# A helical minibinder against a CATRA system-associated protein

An arginine, with its long stalk and positively charged tip, marks a loop at one edge of this site on the CATRA system-associated protein of *Micromonospora*. Beside the loop lies a helical surface of mixed acidic and hydrophobic residues. All structures and outcomes described here are computed, and none is confirmed by experiment.

The target sequence is: MDHAESWDAETISDALDLLQDMVLWDLVPERWEHIGLLLSRLEVALATGEADEARDVVVQLELSGPVRANRIGSAEKSGIPEPILERRNTLVHSLTGERDLQSRDQQDTSRTGVGRGDRPDR

The 88-residue starting binder is: PIDVLDFIEIIERIFKRFLQINLERGILSSKTVKRLIKLFRDFYREILEEAEEEEEEESEEEREERRFRILISFFQEFLEEVFEILHQ

In silico complex, binder last:
Amino acid sequence: MDHAESWDAETISDALDLLQDMVLWDLVPERWEHIGLLLSRLEVALATGEADEARDVVVQLELSGPVRANRIGSAEKSGIPEPILERRNTLVHSLTGERDLQSRDQQDTSRTGVGRGDRPDR
Amino acid sequence: PIDVLDFIEIIERIFKRFLQINLERGILSSKTVKRLIKLFRDFYREILEEAEEEEEEESEEEREERRFRILISFFQEFLEEVFEILHQ
């Protein structure tokens, strides 16, 4: 239980970092198509709670990003296509909600449980 | 002529392709690939940090020669660390 949630939290953080970076990426259309497929896999993995699959997708997204030192231009590179941007935005919303729910479960600040437990030996 | 940035681009492209193929074939785990990606990121960052240091009265040729010496030194270390990770 604890290890599964730890993996989920790190995967969520890594995914959010990549989703933030990709709005700055400049890629050929074929790589954007591959990224679109990876985002679809990520949506399914997170919805089904498949932490290993989600981690695998996040690693594949890291490998799909641009080459950092690129002096040789590609004639067909483009920024993030609108359909992929929309999916990226939906994923950011979903992952941020999951992160917030995980934090709220551990803190339980506005409900009765935390109010009684946050005073260890008053 | 090929400069330091061209070499780094070639190295990154080949290394990422190697990782992608071996991940897809199941030869490398996602955990191992993550470690190797981080290692390359550290290698690239160290080259940039060292190369950004300016030497006084350095010609463009001297600067590029210095940058290649920096690249070679860190690349040797990078390969040793890759080898260690792959043999664990």

Each step mutates the template, meaning the best binder so far, and is compared with it. Initially, the binder's first helix meets target Leu63 and the loop bearing Val67 and Arg68, while its second crosses target Asp56, Val59 and Glu62.

## The rim around target Asp56

The Arg13→Tyr + Gln20→Ile + Ser30→Thr mutations compromise predicted affinity. In the template, Arg13 and Gln20 graze target Val67 and Leu63, and Ser30 hydrogen-bonds to target Asp56. The variant has no reliable placement on the target, so the cause cannot be traced.

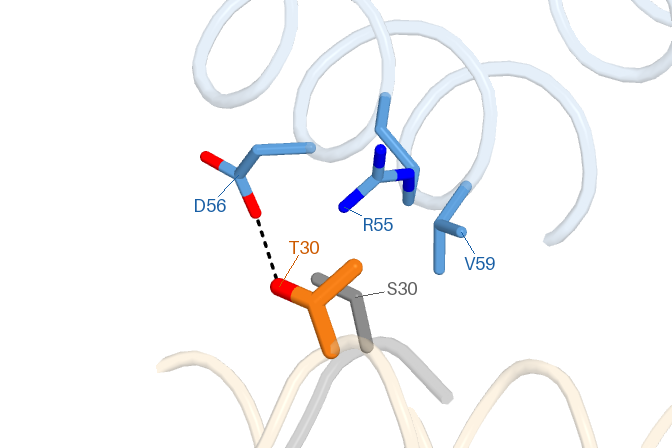
Ser30→Thr near target Arg55, Asp56 and Val59, with the old side chain gray, the new one orange and target residues blue. In every panel, a dashed line is a polar contact in that particular model; the text goes by what most predictions agree on, which may be fewer bonds.

The Glu24→Asp + Lys31→Arg variant is predicted to be a stronger binder and becomes the template. Neither position, in the first and second helices respectively, holds a steady target contact before or after. Binder Lys34 no longer lies close to target Arg55, however, which may relieve repulsion between positive charges.

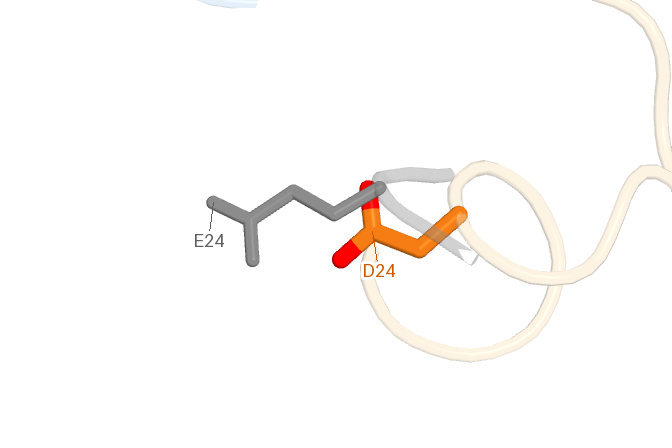
Glu24→Asp, with no target residue near enough to be drawn.

For Glu9→Lys + Lys38→Glu, modelled binding deteriorates. Glu9 lies lightly against target Arg68 and Arg71, and Lys38 forms a salt bridge with target Glu10. The variant's placement is uncertain, but both reversals would plausibly set like charges face to face.

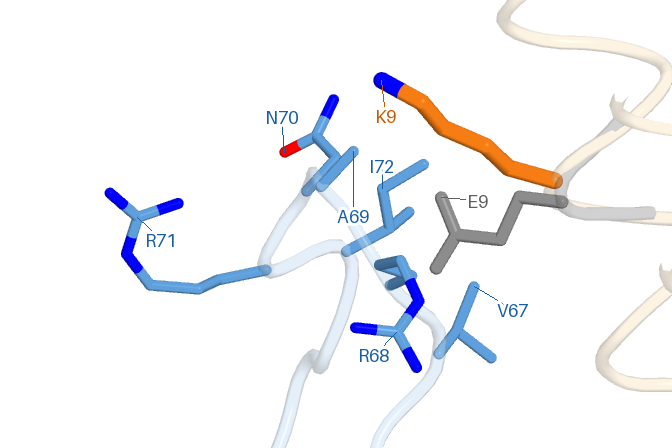
Glu9→Lys beside the target stretch from Val67 to Ile72.

## The loop at target Val67

Glu12→Tyr + Ser30→Ile appears detrimental to predicted binding. Glu12, in the first helix, rests against target Val67, and isoleucine cannot reproduce Ser30's hydrogen bond to target Asp56. With no dependable model of the complex, neither mutation can be singled out.

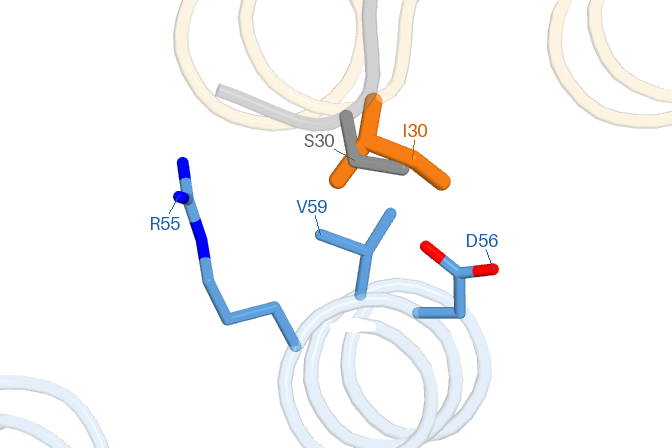
Ser30→Ile near target Arg55, Asp56 and Val59.

The Glu12→Gly mutation greatly boosts predicted affinity and is carried forward. Glycine only brushes target Val67, yet binder Lys16 now lies against that valine and hydrogen-bonds to the backbone of target Pro66. Binder Lys34 also gains contact with target Glu10. Removing a side chain probably lets the loop settle against the helix, outweighing glycine's usual cost to helical stability.

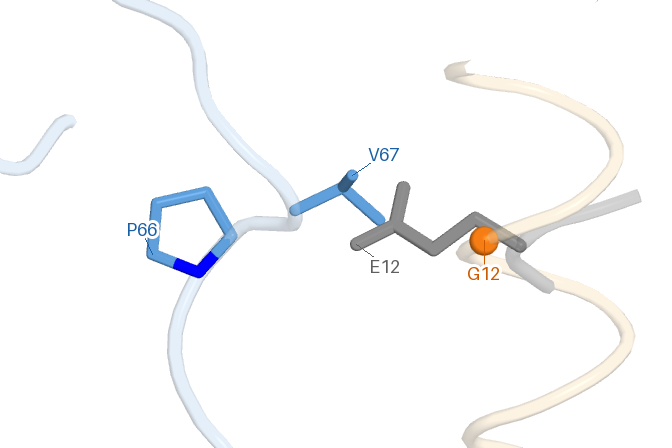
Glu12→Gly opposite target Pro66 and Val67.

## The hydrophobic patch at target Val59 and Leu63

The Leu19→Ile + Asp24→Asn + Ile37→Tyr variant is predicted to be a much weaker binder. In the template, Leu19 and Ile37 meet target Leu63 from separate helices, Ile37 also touches target Glu62, and Asp24 skims target Gln60. Altered branching or a bulky ring could spoil this fit, though the variant cannot be placed well enough to tell.

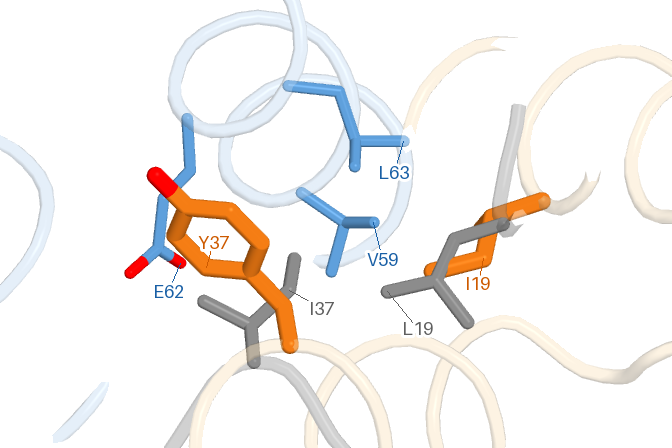
Ile37→Tyr and Leu19→Ile around target Val59, Glu62 and Leu63.

With Lys34→Leu + Arg41→Lys, computed binding improves, and both second-helix mutations enter the template. Position 34 gives up contact with target Glu10 and a salt bridge to target Asp14 for hydrophobic contact with target Val59. Lys41 keeps the arginine's bridge to target Glu62 and adds one to target Asp21, while binder Ser30 gains contact with target Arg55. Either extra burial or the new charge pairing could account for the gain.

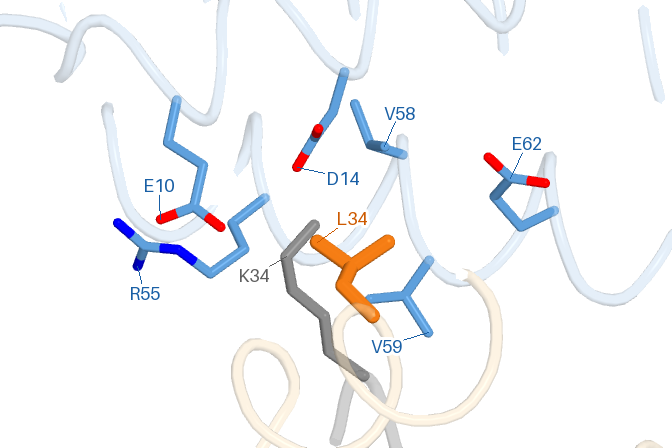
Lys34→Leu among target Glu10, Asp14, Arg55, Val59 and Glu62.

## The first helix along target Val67 and Arg68

Gly12→Glu appears detrimental to modelled binding. The restored glutamate touches target Val67 more fully, but binder Lys16 loses both that valine and its hydrogen bond to the backbone of target Pro66. A residue can thus gain contact at its neighbour's expense.

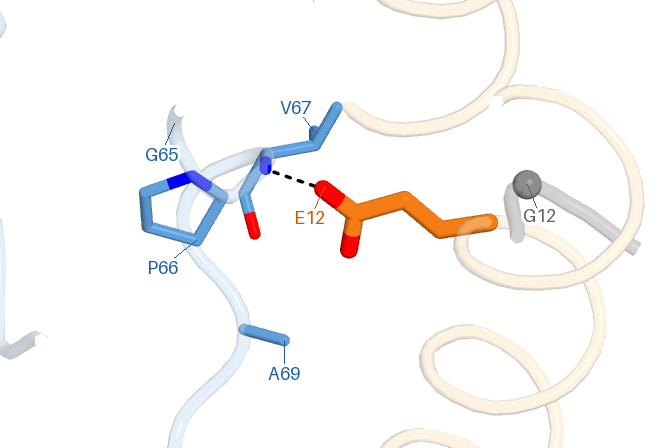
Gly12→Glu beside target Gly65, Pro66, Val67 and Ala69.

The Glu9→Ile + Lys38→Glu mutations severely compromise predicted affinity. Glu9 lies against target Val67 and forms a salt bridge with target Arg68; isoleucine retains only uncharged contact with the arginine. Glu38 forfeits the lysine's bridges to target Glu10 and Asp14, and binder Asp6 loses its bridge to Arg68. Charge pairing appears to suffer on both helices.

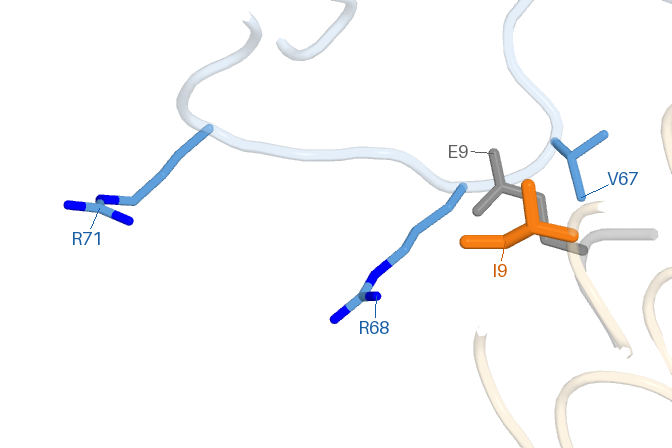
Glu9→Ile near target Val67, Arg68 and Arg71.

The Glu9→Ile + Gln20→Met variant is also expected to be a far weaker binder. Methionine preserves contact with target Leu63, and isoleucine touches target Val67 and Arg68, but the salt bridges from positions 6 and 9 to Arg68 disappear. Since Lys38 is intact here, suspicion falls on losing the acid at position 9, although that mutation is never isolated.

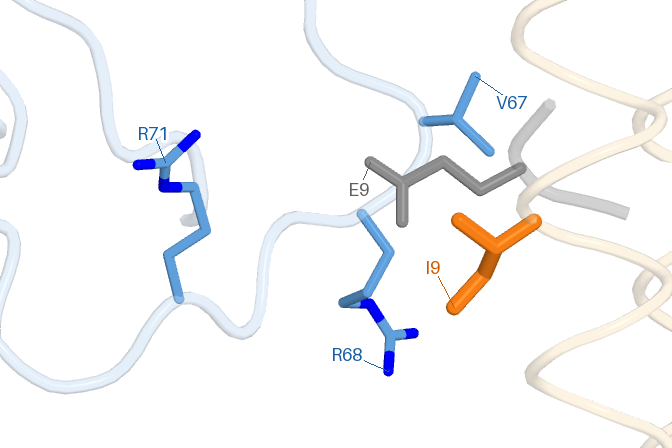
Glu9→Ile against target Val67, Arg68 and Arg71.

## The helical face from target Arg55 to Leu63

For Leu19→Met + Ser30→Val, predicted binding holds steady, and the template is unchanged. Methionine takes over leucine's contact with target Leu63. Valine stays against target Arg55 and trades the hydrogen bond to target Asp56 for contact with target Val59, suggesting that this bond is replaceable.

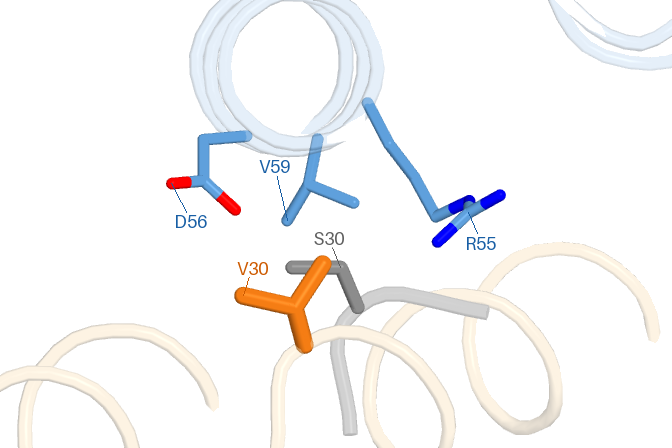
Ser30→Val beside target Arg55, Asp56 and Val59.

Leu19→Asn + Gln20→Asn appears highly detrimental to computed binding. Both positions leave target Leu63: Asn19 moves to target Val59, and Asn20 finds no stable partner. The binder shifts, and Asp6 and Glu9 lose target Arg68. New contacts, including binder Arg31 with target Asp14, do not compensate. Short polar side chains probably cover the exposed leucine poorly.

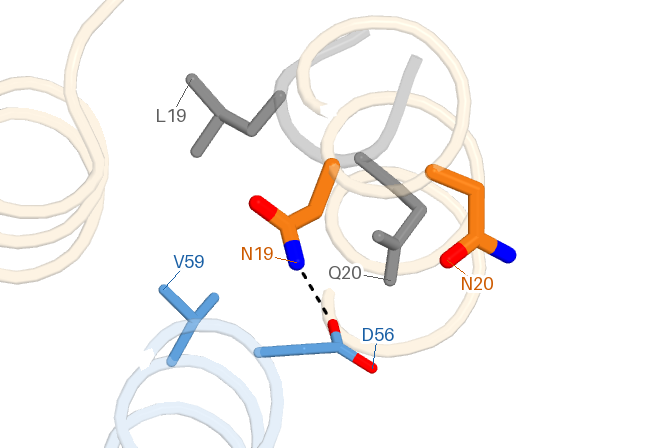
Leu19→Asn + Gln20→Asn near target Asp56 and Val59, with the old binder superimposed on the new pose.

The Lys16→Arg + Leu34→Lys mutations sharply compromise predicted affinity. Arg16 keeps the lysine's contacts with target Leu63 and Val67 and its hydrogen bonds to the backbone of target Gly65 and Pro66, but not that of Glu62. Lys34 abandons target Val59 to pair with target Glu10 and Asp14, while binder Lys38 loses those partners. The two lysines may compete for the same acids, so that hydrophobic contact is surrendered for little return.

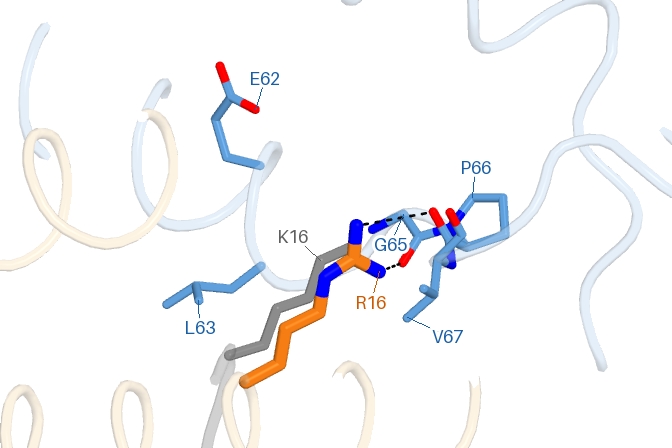
Lys16→Arg among target Glu62, Leu63, Gly65, Pro66 and Val67.

The Asp6→Trp + Arg13→Phe + Ser30→Leu variant is modelled as a weaker binder. Tryptophan makes no steady contact where Asp6 bridges target Arg68 and Arg71, and Phe13, like the arginine, merely grazes target Val67. Leu30 touches target Asp56 and Val59 but loses the hydrogen bond and the contact with target Arg55. Binder Tyr44 also leaves Arg68. The added bulk seems to buy little in exchange for polar interactions.

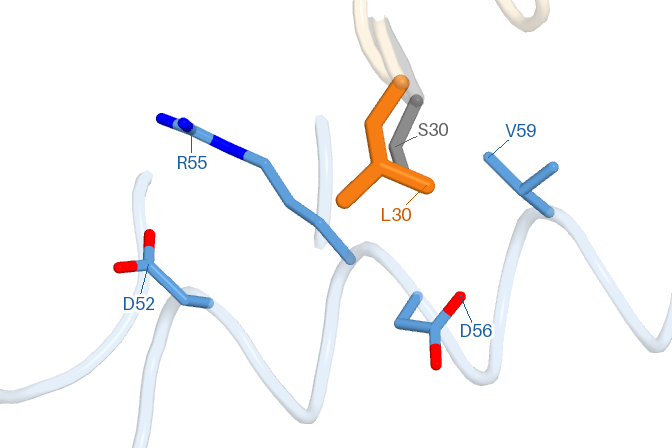
Ser30→Leu near target Asp52, Arg55, Asp56 and Val59.

## The target loop and the binder's periphery

With Ile8→Leu + Ile14→Glu + Glu64→His, predicted binding improves, giving a new template. Position 8 only brushes target Val67 in either form, and positions 14 and 64, in the first and third helices, have no lasting target contacts. Binder Glu9 and Lys16 actually lose contact with Val67, so the contacts do not explain the gain.

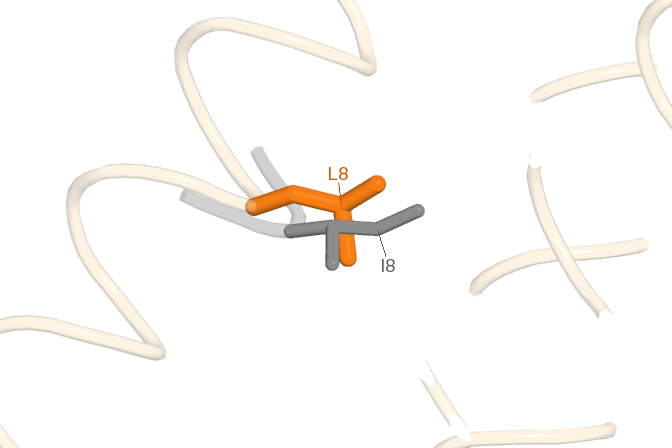
Ile8→Leu, with no target residue close enough to be shown.

Gly12→Glu + Ser29→Thr appears detrimental to predicted binding. Position 29, in a binder loop, stays clear of the target. Glu12 presses against target Val67 and hydrogen-bonds to the backbone of target Arg68. However, binder Asp6 loses its bridge to Arg68, Lys16 loses its bond to the backbone of target Glu62, and Arg31 loses its bridge to target Glu10. Binder Lys41 also approaches the like-charged Arg68.

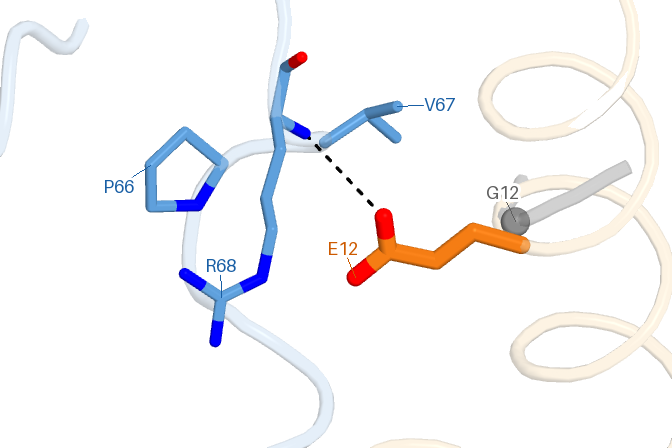
Gly12→Glu beside target Pro66, Val67 and Arg68.

The Leu5→Tyr + Glu65→Arg mutations spare predicted affinity and are not retained. At position 5, a hydrogen bond from the binder backbone to target Arg68 gives way to tyrosine lying against that arginine. Position 65, in the third helix, remains out of contact. Binder Asp6 loses its bridge to Arg68, so that bridge is either dispensable or offset by the ring.

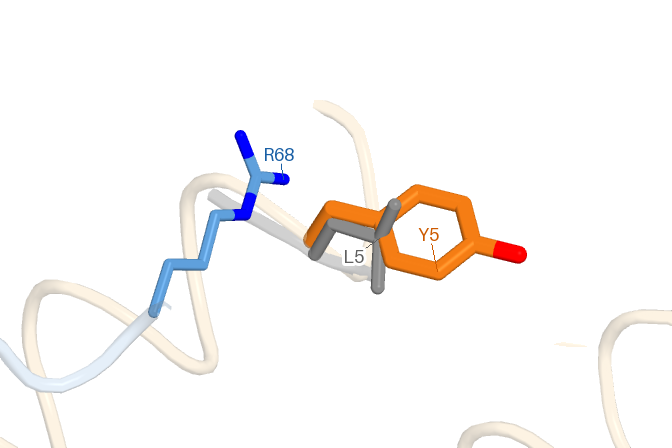
Leu5→Tyr next to target Arg68.

The Gly12→Glu + Glu56→Lys variant is predicted to bind more weakly than the template. Position 56, in a binder loop, makes no steady contact in either form. Glu12 again meets target Val67, and binder Glu9 reaches target Ala69, while Asp6 parts from target Arg68. The earlier steps point to position 12 as the likelier cause.

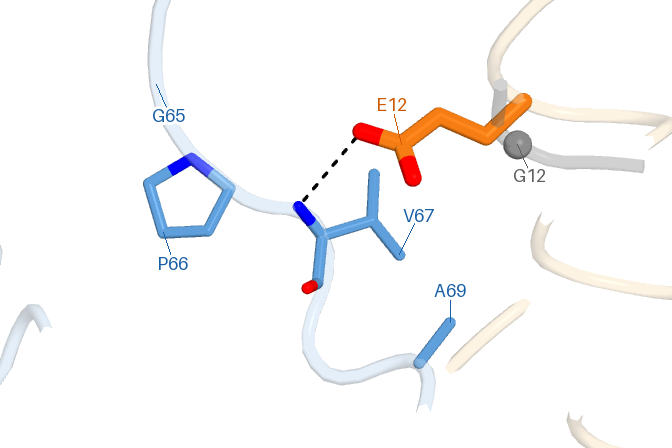
Gly12→Glu near target Gly65, Pro66, Val67 and Ala69.

For Gly12→Glu alone, computed binding deteriorates, and the template stands. The glutamate contacts target Val67 and the backbone of target Arg68, but binder Asp6 loses Arg68, Phe40 loses Val67, and Lys16 loses its bond to the backbone of target Gly65. The particular losses vary among the Glu12 variants, which suggests a general disturbance of the loop's fit.

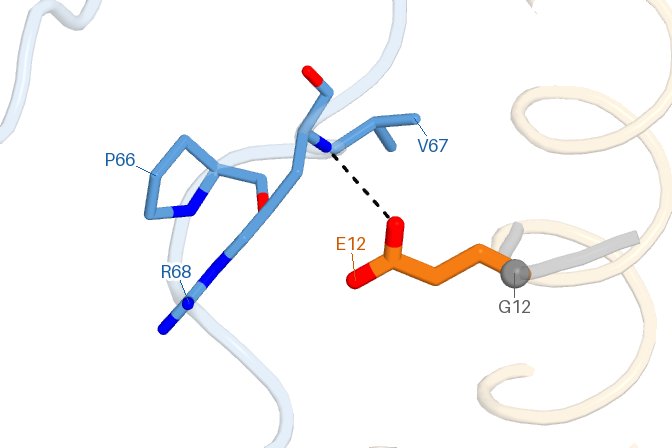
Gly12→Glu opposite target Pro66, Val67 and Arg68.

## The assembled interface

The best design carries Ile8→Leu + Glu12→Gly + Ile14→Glu + Glu24→Asp + Lys31→Arg + Lys34→Leu + Arg41→Lys + Glu64→His. It is predicted to bind far better than the starting binder, and its interface is modelled with confidence.

Its sequence is: PIDVLDFLEIIGREFKRFLQINLDRGILSSRTVLRLIKLFKDFYREILEEAEEEEEEESEEERHERRFRILISFFQEFLEEVFEILHQ

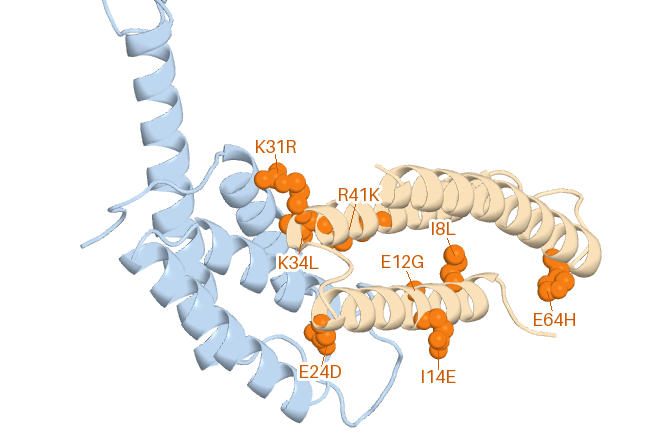
The final complex, with the target pale blue, the binder pale orange and side chains that differ from the start as orange spheres.

The predictions favor a hydrophobic centre in which binder Leu19, Val33, Leu34 and Ile37, assisted by Gln20, cover target Val59 and Leu63. Around it they favor complementary charges: binder Glu9 and Asp6 facing target Arg68, Lys38 facing target Glu10 and Asp14, and Lys41 facing target Glu62. Position 30 accepts serine or, alongside Met19, valine.

Along the target loop, the best-supported preference is glycine at binder position 12, with Lys16 bonding to the target backbone and Phe40 and Tyr44 lying against target Val67. The predictions disfavor glutamate at position 12 and, on the less direct evidence of combined mutations, loss of the charges at 9 and 38, short polar residues at 19 and 20, and a competing lysine at 34.